Reshaping a minibinder against a Hymenobacter DUF3127 protein

The surface this binder covers on the DUF3127 domain-containing protein from Hymenobacter is a patch of strands bordered by loops, where aromatic side chains lie among acidic and basic ones.

Target sequence: MPRRLPGYKVTATVYWAEPGQTDSDPLITADNSRIKRNHSSKDRWIALSRDMLKQNGGKFKYGDLVHVSGISPKLDGVYVLHDTMNRRLRRTIDLLVHKDEKLYGKWDNVRISRVAKPELQWQAS

Starting minibinder, 89 residues: MYKELEKKLDRLLDLLMKGDLEEATKVVREMAEIIEKAGMNKEFAKFFLENWDDSMEDVKKGKGSLRDLRQLMFYARGDLEKAKKKASQ

This is the structural model for those sequences.
Amino acid sequence: MPRRLPGYKVTATVYWAEPGQTDSDPLITADNSRIKRNHSSKDRWIALSRDMLKQNGGKFKYGDLVHVSGISPKLDGVYVLHDTMNRRLRRTIDLLVHKDEKLYGKWDNVRISRVAKPELQWQAS
Amino acid sequence: MYKELEKKLDRLLDLLMKGDLEEATKVVREMAEIIEKAGMNKEFAKFFLENWDDSMEDVKKGKGSLRDLRQLMFYARGDLEKAKKKASQ
């Protein structure tokens, strides 16, 4: 029984929300989740480019657990997909951080995969 | 020259956090001039420079956001780091 889902090579960047800068609420993500004002990389939220989402022919959907590797020990790990990005980006992920963390960067050759929720939910620890 | 571009990218971040789109575009044009004079067009910031005007137009039309512009800036930072590494070989 295979537990490993297909991996994808992507480019990664980071983003944060700025309250009060637009008429729309900048804390609301594409799936209508609310980003905390004191959000950080510890929240483990991720955005994927539109080409990777199911509604656009991709394999990922909002709410998926996404494993990320190839950035750094701090930023690698499992994220929850809550957001997307500009239509001009392809094969790109954007990791939610806080501006004060100064976790700026662009990383190539990052790998992501979906995590099988039912099998992970059995995990005791 | 790399230090000058790094300074302009830092200023660009500050301007985008303030929402000062006119000054941000002016900084991008200054960067484009430096890149062209240095012969770095093929190596540095191609994606950033090619997409800045369209992304800014989207922001002005309400179809994009400052986050989109910051993401392009991060692409430029990554390309700058690659160019610095290549130049030091």

At the outset, the binder's helix 4 runs across the target's Thr13, Tyr15 and Trp16 and reaches Lys106 and Asp108. Helix 3 meets the target loop carrying Arg87, Arg88 and Leu89, while helix 1 makes limited contact. Every structure and outcome here is computed, and none has been measured in a lab. Each step starts from the best design so far, and its replacements carry forward only if they improve on it.

1. The first step changes aspartate 54 to asparagine in helix 3 and glutamine 71 to histidine in helix 4. The aspartate only grazes target Arg88, while the glutamine hydrogen-bonds to target Thr13 and touches Leu89. The variant is predicted to be a poorer binder than the start. His71 keeps those partners and adds target Met85, but Asn54 has no stable contact, and binder Tyr75 leaves target Leu89. The ring may crowd its neighbour, though either replacement could be responsible.

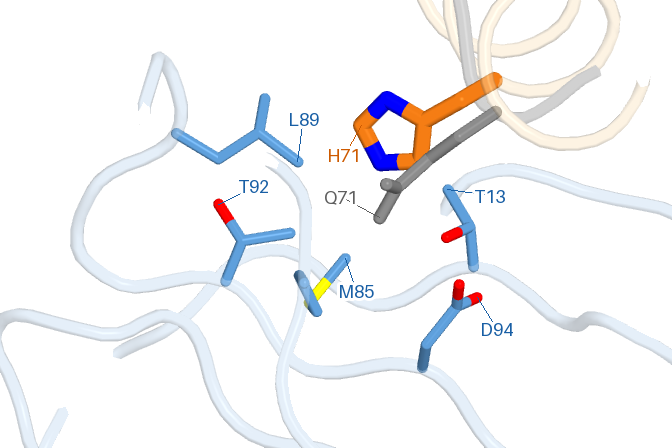
Glutamine 71 to histidine, with the old side chain gray, the new one orange, and target residues including Thr13, Met85 and Leu89 blue. Dashes in these pictures mark polar contacts in a single prediction; the text goes by what most predictions agree on, which may be fewer bonds.

2. Lysine 82 to glutamine alters a helix 4 residue that pairs with target Asp108 but also lies near the positive charge of target Lys106. The replacement is predicted to benefit binding and is carried forward. Gln82 hydrogen-bonds to Asp108 and the Lys106 backbone, and the binder shifts, bringing its Met17 into a backbone hydrogen bond with target Gln21. A neutral amide probably relieves the repulsion while still serving the aspartate.

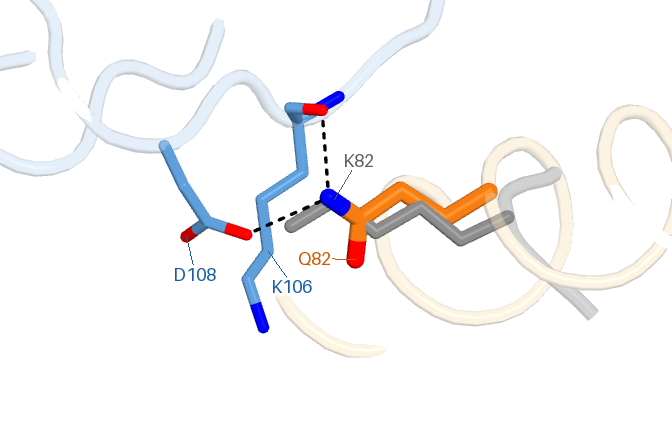
Lysine 82 to glutamine beside target Lys106 and Asp108, with the old binder laid onto the new pose.

3. Glutamate 81 to leucine changes a helix 4 residue resting against target Tyr104 and Gly105. Against the best design so far, it loses on predicted binding. Leucine keeps only Tyr104, and the bond between binder Met17 and target Gln21 disappears. This spot may be too exposed to reward a hydrophobic side chain.

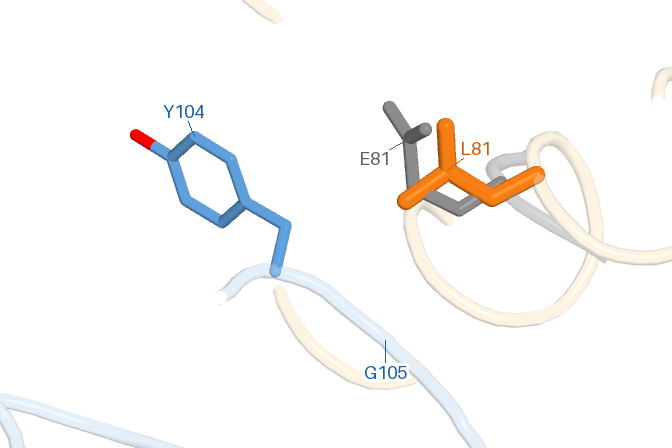
Glutamate 81 to leucine, with target Tyr104 and Gly105.

4. Arginine 67 to leucine, in helix 4, replaces a side chain that forms a salt bridge with target Asp83 and hydrogen-bonds to the backbone of Pro26 and Ile28. The variant is modelled as a weaker binder. Leu67 finds no lasting partner, presumably because it lacks the reach and charge that this polar site favors.

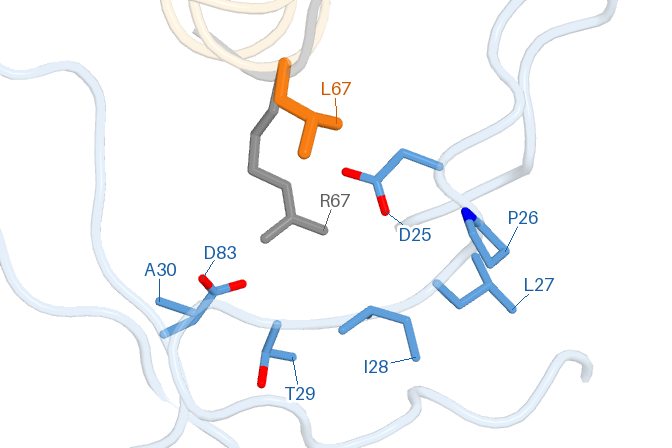
Arginine 67 to leucine, with target Pro26, Ile28 and Asp83.

5. This step combines phenylalanine 47 to methionine in helix 3 with arginine 77 to isoleucine in helix 4. The phenylalanine lies against target Arg88 and Leu89, and the arginine against Tyr104. The pair is expected to be strongly detrimental to binding. The binder can no longer be placed reliably, so there are no new contacts to explain the loss or assign it to either replacement.

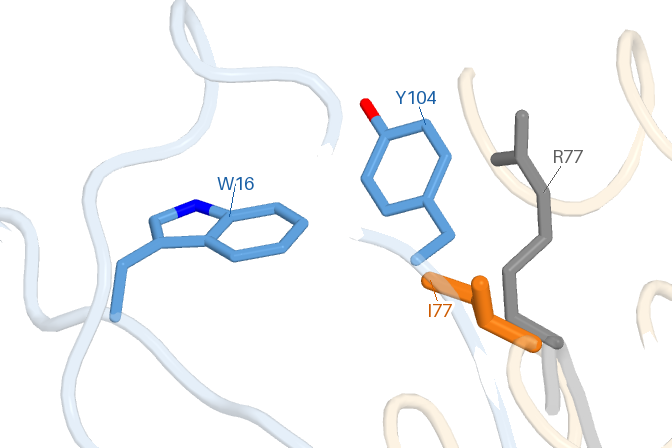
Arginine 77 to isoleucine, with target Trp16 and Tyr104.

6. Aspartate 58 to glutamine neutralizes a helix 3 residue that forms salt bridges with target Arg87 and Arg88. It roughly ties with the best design so far on predicted binding and is not kept. Gln58 still touches Arg87, and binder Asp54 picks up a salt bridge to that arginine, which may compensate for the missing charge.

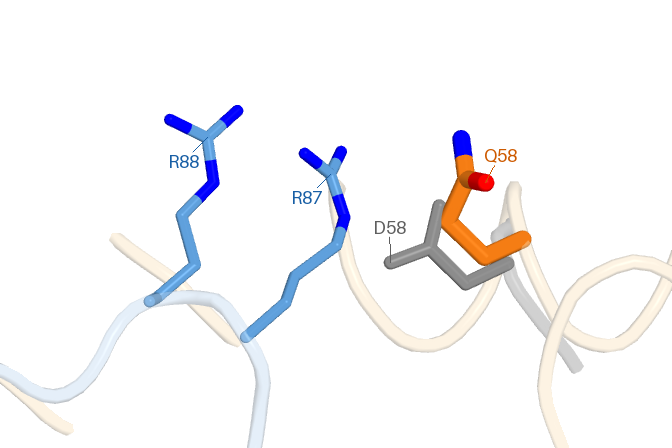
Aspartate 58 to glutamine, with target Arg87 and Arg88.

7. Aspartate 68 to asparagine alters a helix 4 residue that sits against target Asn86 and hydrogen-bonds to it through its own backbone. The variant is predicted to be a severely compromised binder. The backbone bond survives, but the packing goes. So small a contact change hardly explains the result, and the negative charge itself may matter.

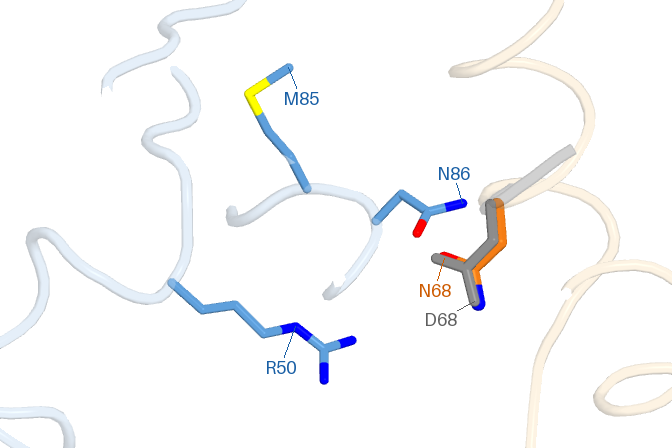
Aspartate 68 to asparagine, with target Arg50, Met85 and Asn86.

8. Arginine 77 to valine comes with glutamine 82 to lysine, both in helix 4. The arginine leans on target Tyr104, and the glutamine bonds to target Asp108 and the Lys106 backbone. Together they are computed to harm binding greatly. Val77 has no stable contact, Lys82 regains its salt bridge along with its like-charged neighbour, and the pose shifts, pulling binder helix 1 off target Trp16, Glu18 and Gln21. Undoing step 2 probably accounts for some of the loss, and the shorter valine may add to it.

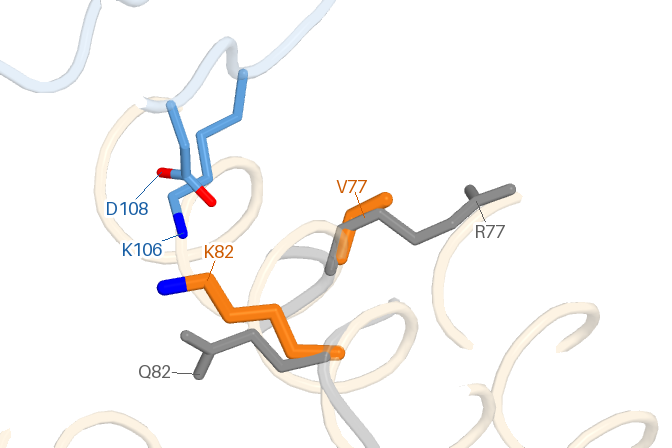
Glutamine 82 to lysine and arginine 77 to valine, with target Lys106 and Asp108 and the old binder laid onto the new pose.

9. Glutamine 71 to serine comes with aspartate 79 to valine, again in helix 4. The glutamine now touches target Met85 and bonds to the backbone of Thr84 and Asn86, while the aspartate pairs with target Lys106. The variant wins on predicted binding by a wide margin, and both replacements are carried forward. Ser71 nestles against Met85 and Asn86, keeping the bond to the Asn86 backbone, and Val79 lies along Lys106. Binder Asn51 and Asp68 gain hydrogen bonds to target Asn86 and the Arg87 backbone, respectively. A smaller residue at 71 may let this loop settle closer, but its share cannot be separated from the valine's.

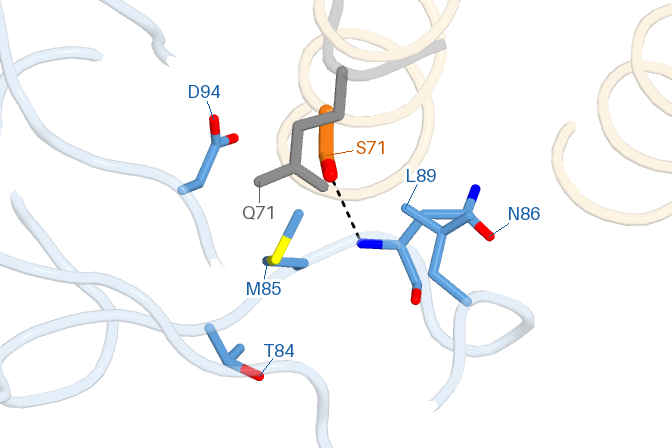
Glutamine 71 to serine, with target Thr84, Met85 and Asn86.

10. Phenylalanine 74 to valine replaces a helix 4 ring that lies against target Tyr15 and Trp16. The variant is modelled as a much weaker binder. Valine reaches only Tyr15, and binder Phe47 and Asn51 lose their contacts with target Leu89 and Asn86. A broad ring seems necessary to span this aromatic patch and seat the rest of the binder.

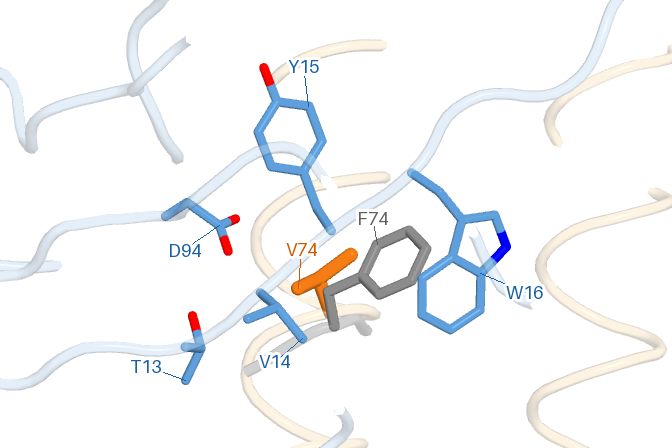
Phenylalanine 74 to valine, with target Tyr15 and Trp16.

11. Arginine 67 to lysine changes the helix 4 residue that now pairs with target Asp83, bonds to the Ile28 backbone and touches Ala30 and Thr84. The replacement is predicted to be about neutral for binding and is not kept. Lysine retains only the salt bridge. Taken with the leucine result, this suggests that positive charge is the position's main contribution.

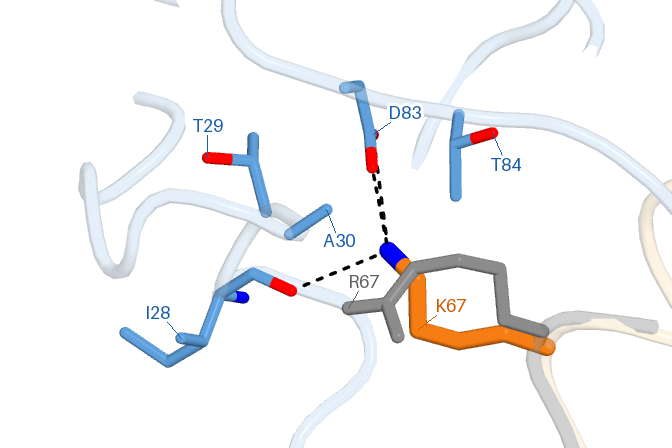
Arginine 67 to lysine, with target Ile28, Ala30, Asp83 and Thr84.

12. Tyrosine 75 to lysine is paired with glycine 78 to methionine in helix 4. The tyrosine sits among target Thr13, Leu89, Thr92 and Lys106, while the glycine just brushes Gly105 and Lys106. The pair loses heavily on predicted binding. No trustworthy pose emerges, so any explanation is tentative: lysine may be repelled by Lys106, or methionine may lack room where the helix passes the target.

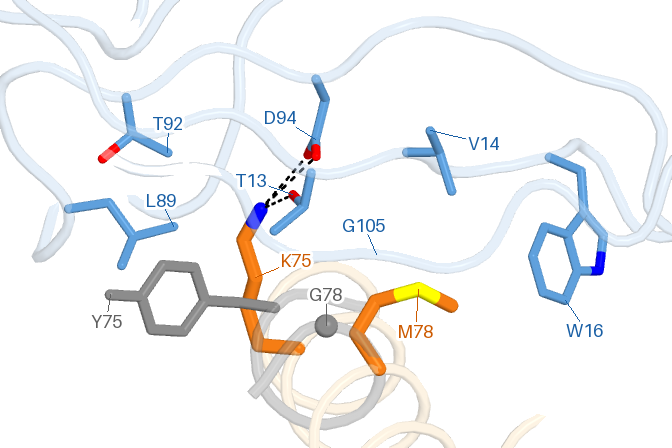
Tyrosine 75 to lysine and glycine 78 to methionine, with target Thr13, Leu89, Thr92 and Gly105.

13. Arginine 67 to glutamine and arginine 70 to glutamine alter successive turns of helix 4. The first arginine holds target Asp83 and the Ile28 backbone, and the second bonds to the target's Pro26 backbone. The variant is expected to be a poorer binder. Gln67 only skims Ile28, and Gln70 has no lasting contact. This fits a need for positive charge at 67, although the change at 70 may contribute.

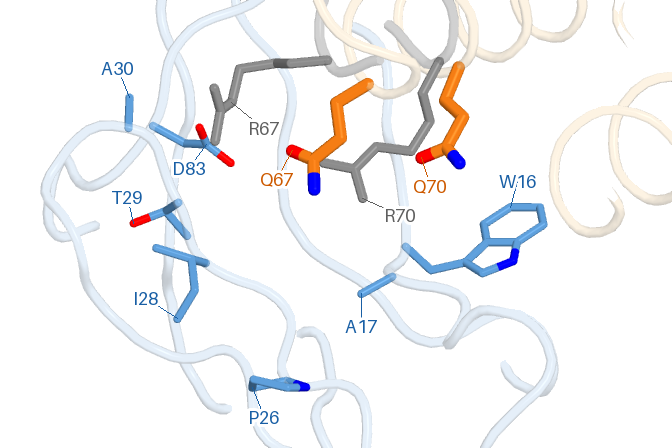
Arginine 67 to glutamine and arginine 70 to glutamine, with target Pro26, Ile28 and Asp83.

14. Aspartate 68 to asparagine returns in a different setting. Besides its contacts with target Asn86, the aspartate now forms a salt bridge with Arg50 and bonds to the Arg87 backbone. The replacement is predicted to be highly detrimental to binding. Asparagine keeps Asn86, but offers Arg50 only a hydrogen bond and loses Arg87. Both tests point to a need for the carboxylate, though the salt bridge alone cannot explain step 7, where it is not seen.

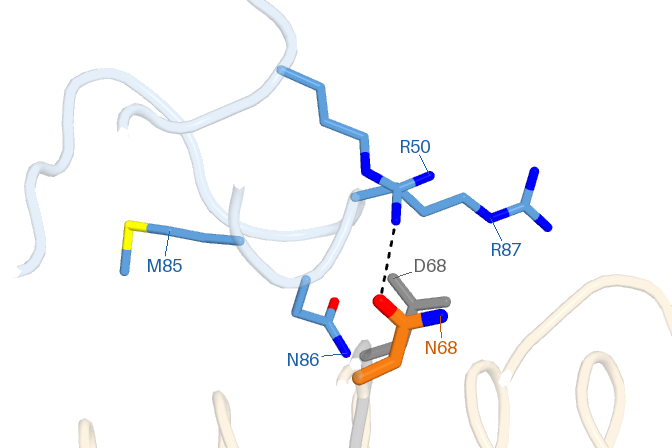
Aspartate 68 to asparagine, with target Arg50, Asn86 and Arg87.

15. Arginine 70 to methionine accompanies phenylalanine 74 to asparagine in helix 4. The arginine bonds to the target's Pro26 backbone, and the ring covers target Tyr15 and Trp16. Predicted binding falls far behind the best design so far. Met70 has no stable partner, and Asn74 touches only Tyr15. Losing Trp16 echoes step 10 and plausibly matters, though the methionine's effect is not isolated.

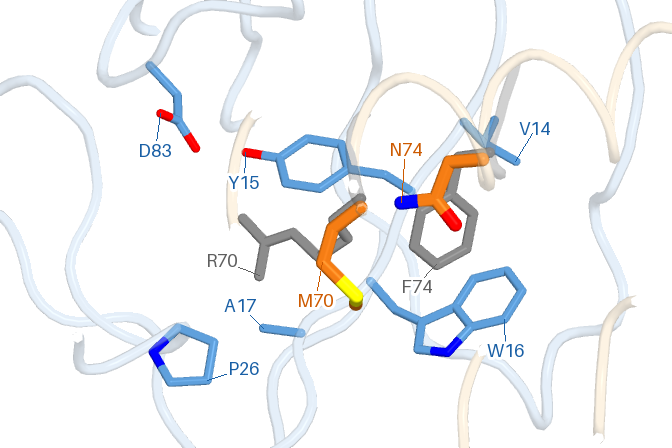
Phenylalanine 74 to asparagine and arginine 70 to methionine, with target Tyr15, Trp16 and Pro26.

16. Serine 71 to tyrosine is combined with arginine 77 to leucine in helix 4. The serine fits against target Met85 and Asn86, and the arginine against Trp16 and Tyr104. The variant is computed to be a far poorer binder. Leu77 keeps the arginine's partners, whereas Tyr71 reaches target Tyr15 and Asp83 but gives up Asn86. Binder Asn51 and Asp68 also lose contacts with Asn86. Bulk at 71 may push that loop away, though the leucine cannot be ruled out.

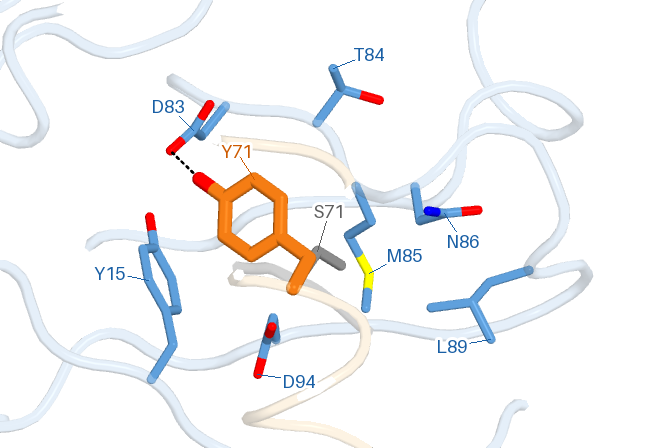
Serine 71 to tyrosine, with target Tyr15, Asp83, Met85 and Asn86.

17. Serine 55 to phenylalanine changes a helix 3 residue that hydrogen-bonds to target Asn86. The replacement is predicted to damage binding severely. Phe55 makes no lasting contact, and although binder Phe47 and Arg70 gain partners, Asp58 loses target Arg88 and Lys63 loses target Arg87. The ring cannot supply the serine's hydrogen bond and is probably too large for its place beside the loop.

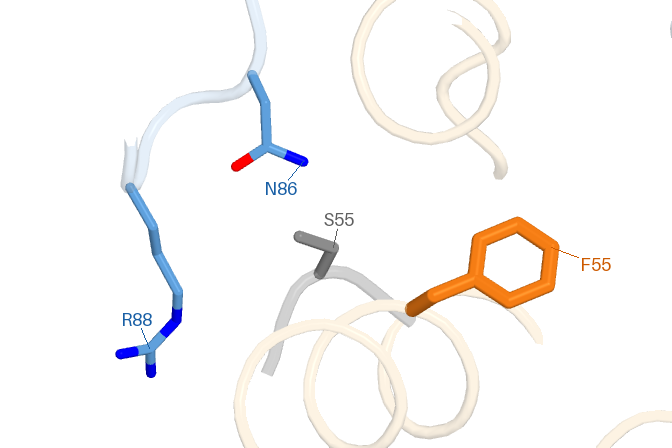
Serine 55 to phenylalanine, with target Asn86 and Arg88.

18. Leucine 66 to histidine comes with phenylalanine 74 to tyrosine in helix 4. The leucine touches target Thr22, and the phenylalanine Tyr15 and Trp16. The variant roughly ties on predicted binding and is not kept. Both positions retain their partners, His66 adds target Asp23, and Tyr74 hydrogen-bonds to the Trp16 backbone. Keeping the ring probably preserves the fit, while the added polar contacts may only repay the cost of displacing water.

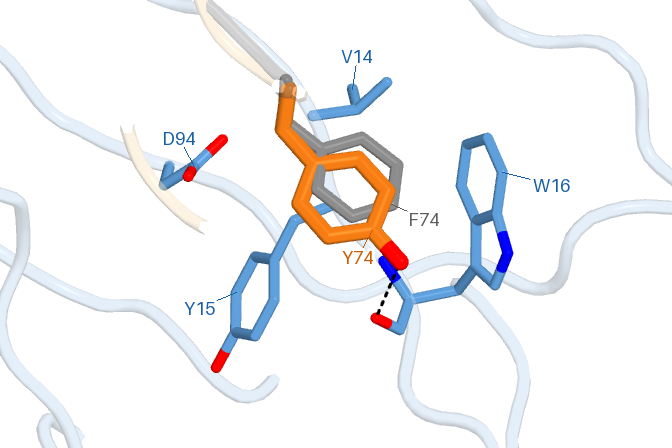
Phenylalanine 74 to tyrosine, with target Val14, Tyr15 and Trp16.

The best design overall comes from step 9 and is predicted to bind far better than the start, with a confidently modelled interface. It carries glutamine 71 to serine, aspartate 79 to valine and lysine 82 to glutamine.

Final sequence: MYKELEKKLDRLLDLLMKGDLEEATKVVREMAEIIEKAGMNKEFAKFFLENWDDSMEDVKKGKGSLRDLRSLMFYARGVLEQAKKKASQ

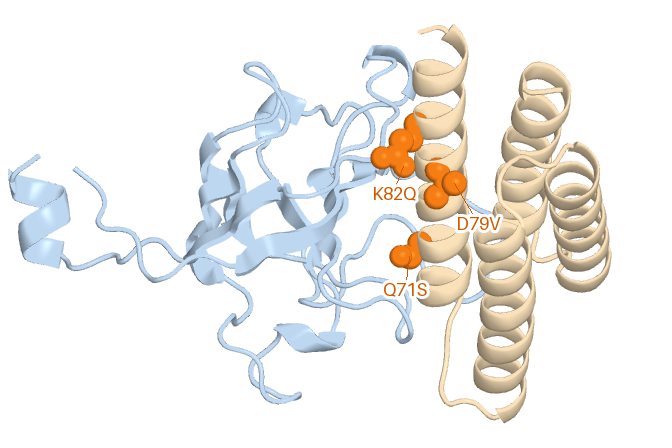
The whole final complex, with the target pale blue, the binder pale orange and the side chains that differ from the start as orange spheres.

For this target, the predictions favor a binder whose helix 4 has an aromatic centre with well-placed charges beside it. Position 74 suits phenylalanine or tyrosine across target Tyr15 and Trp16. Binder Tyr75 and Gly78 are worth retaining, as are Phe47 and Arg77, although all were changed only in pairs. Position 67 favors a long, positive side chain for target Asp83, and position 68 an aspartate near target Arg50 and Asn86.

Beside the target's Asn86 loop, the predictions favor small polar residues: serine at binder position 55, and serine at 71 in combination with valine at 79. Near target Lys106 they prefer neutral glutamine to lysine at binder position 82, and glutamate to leucine at 81. Binder positions 58 and 66 appear more tolerant. The changes to avoid are added bulk against the Asn86 loop, loss of charge at 67 or 68, loss of the ring at 74, and positive charge next to target Lys106.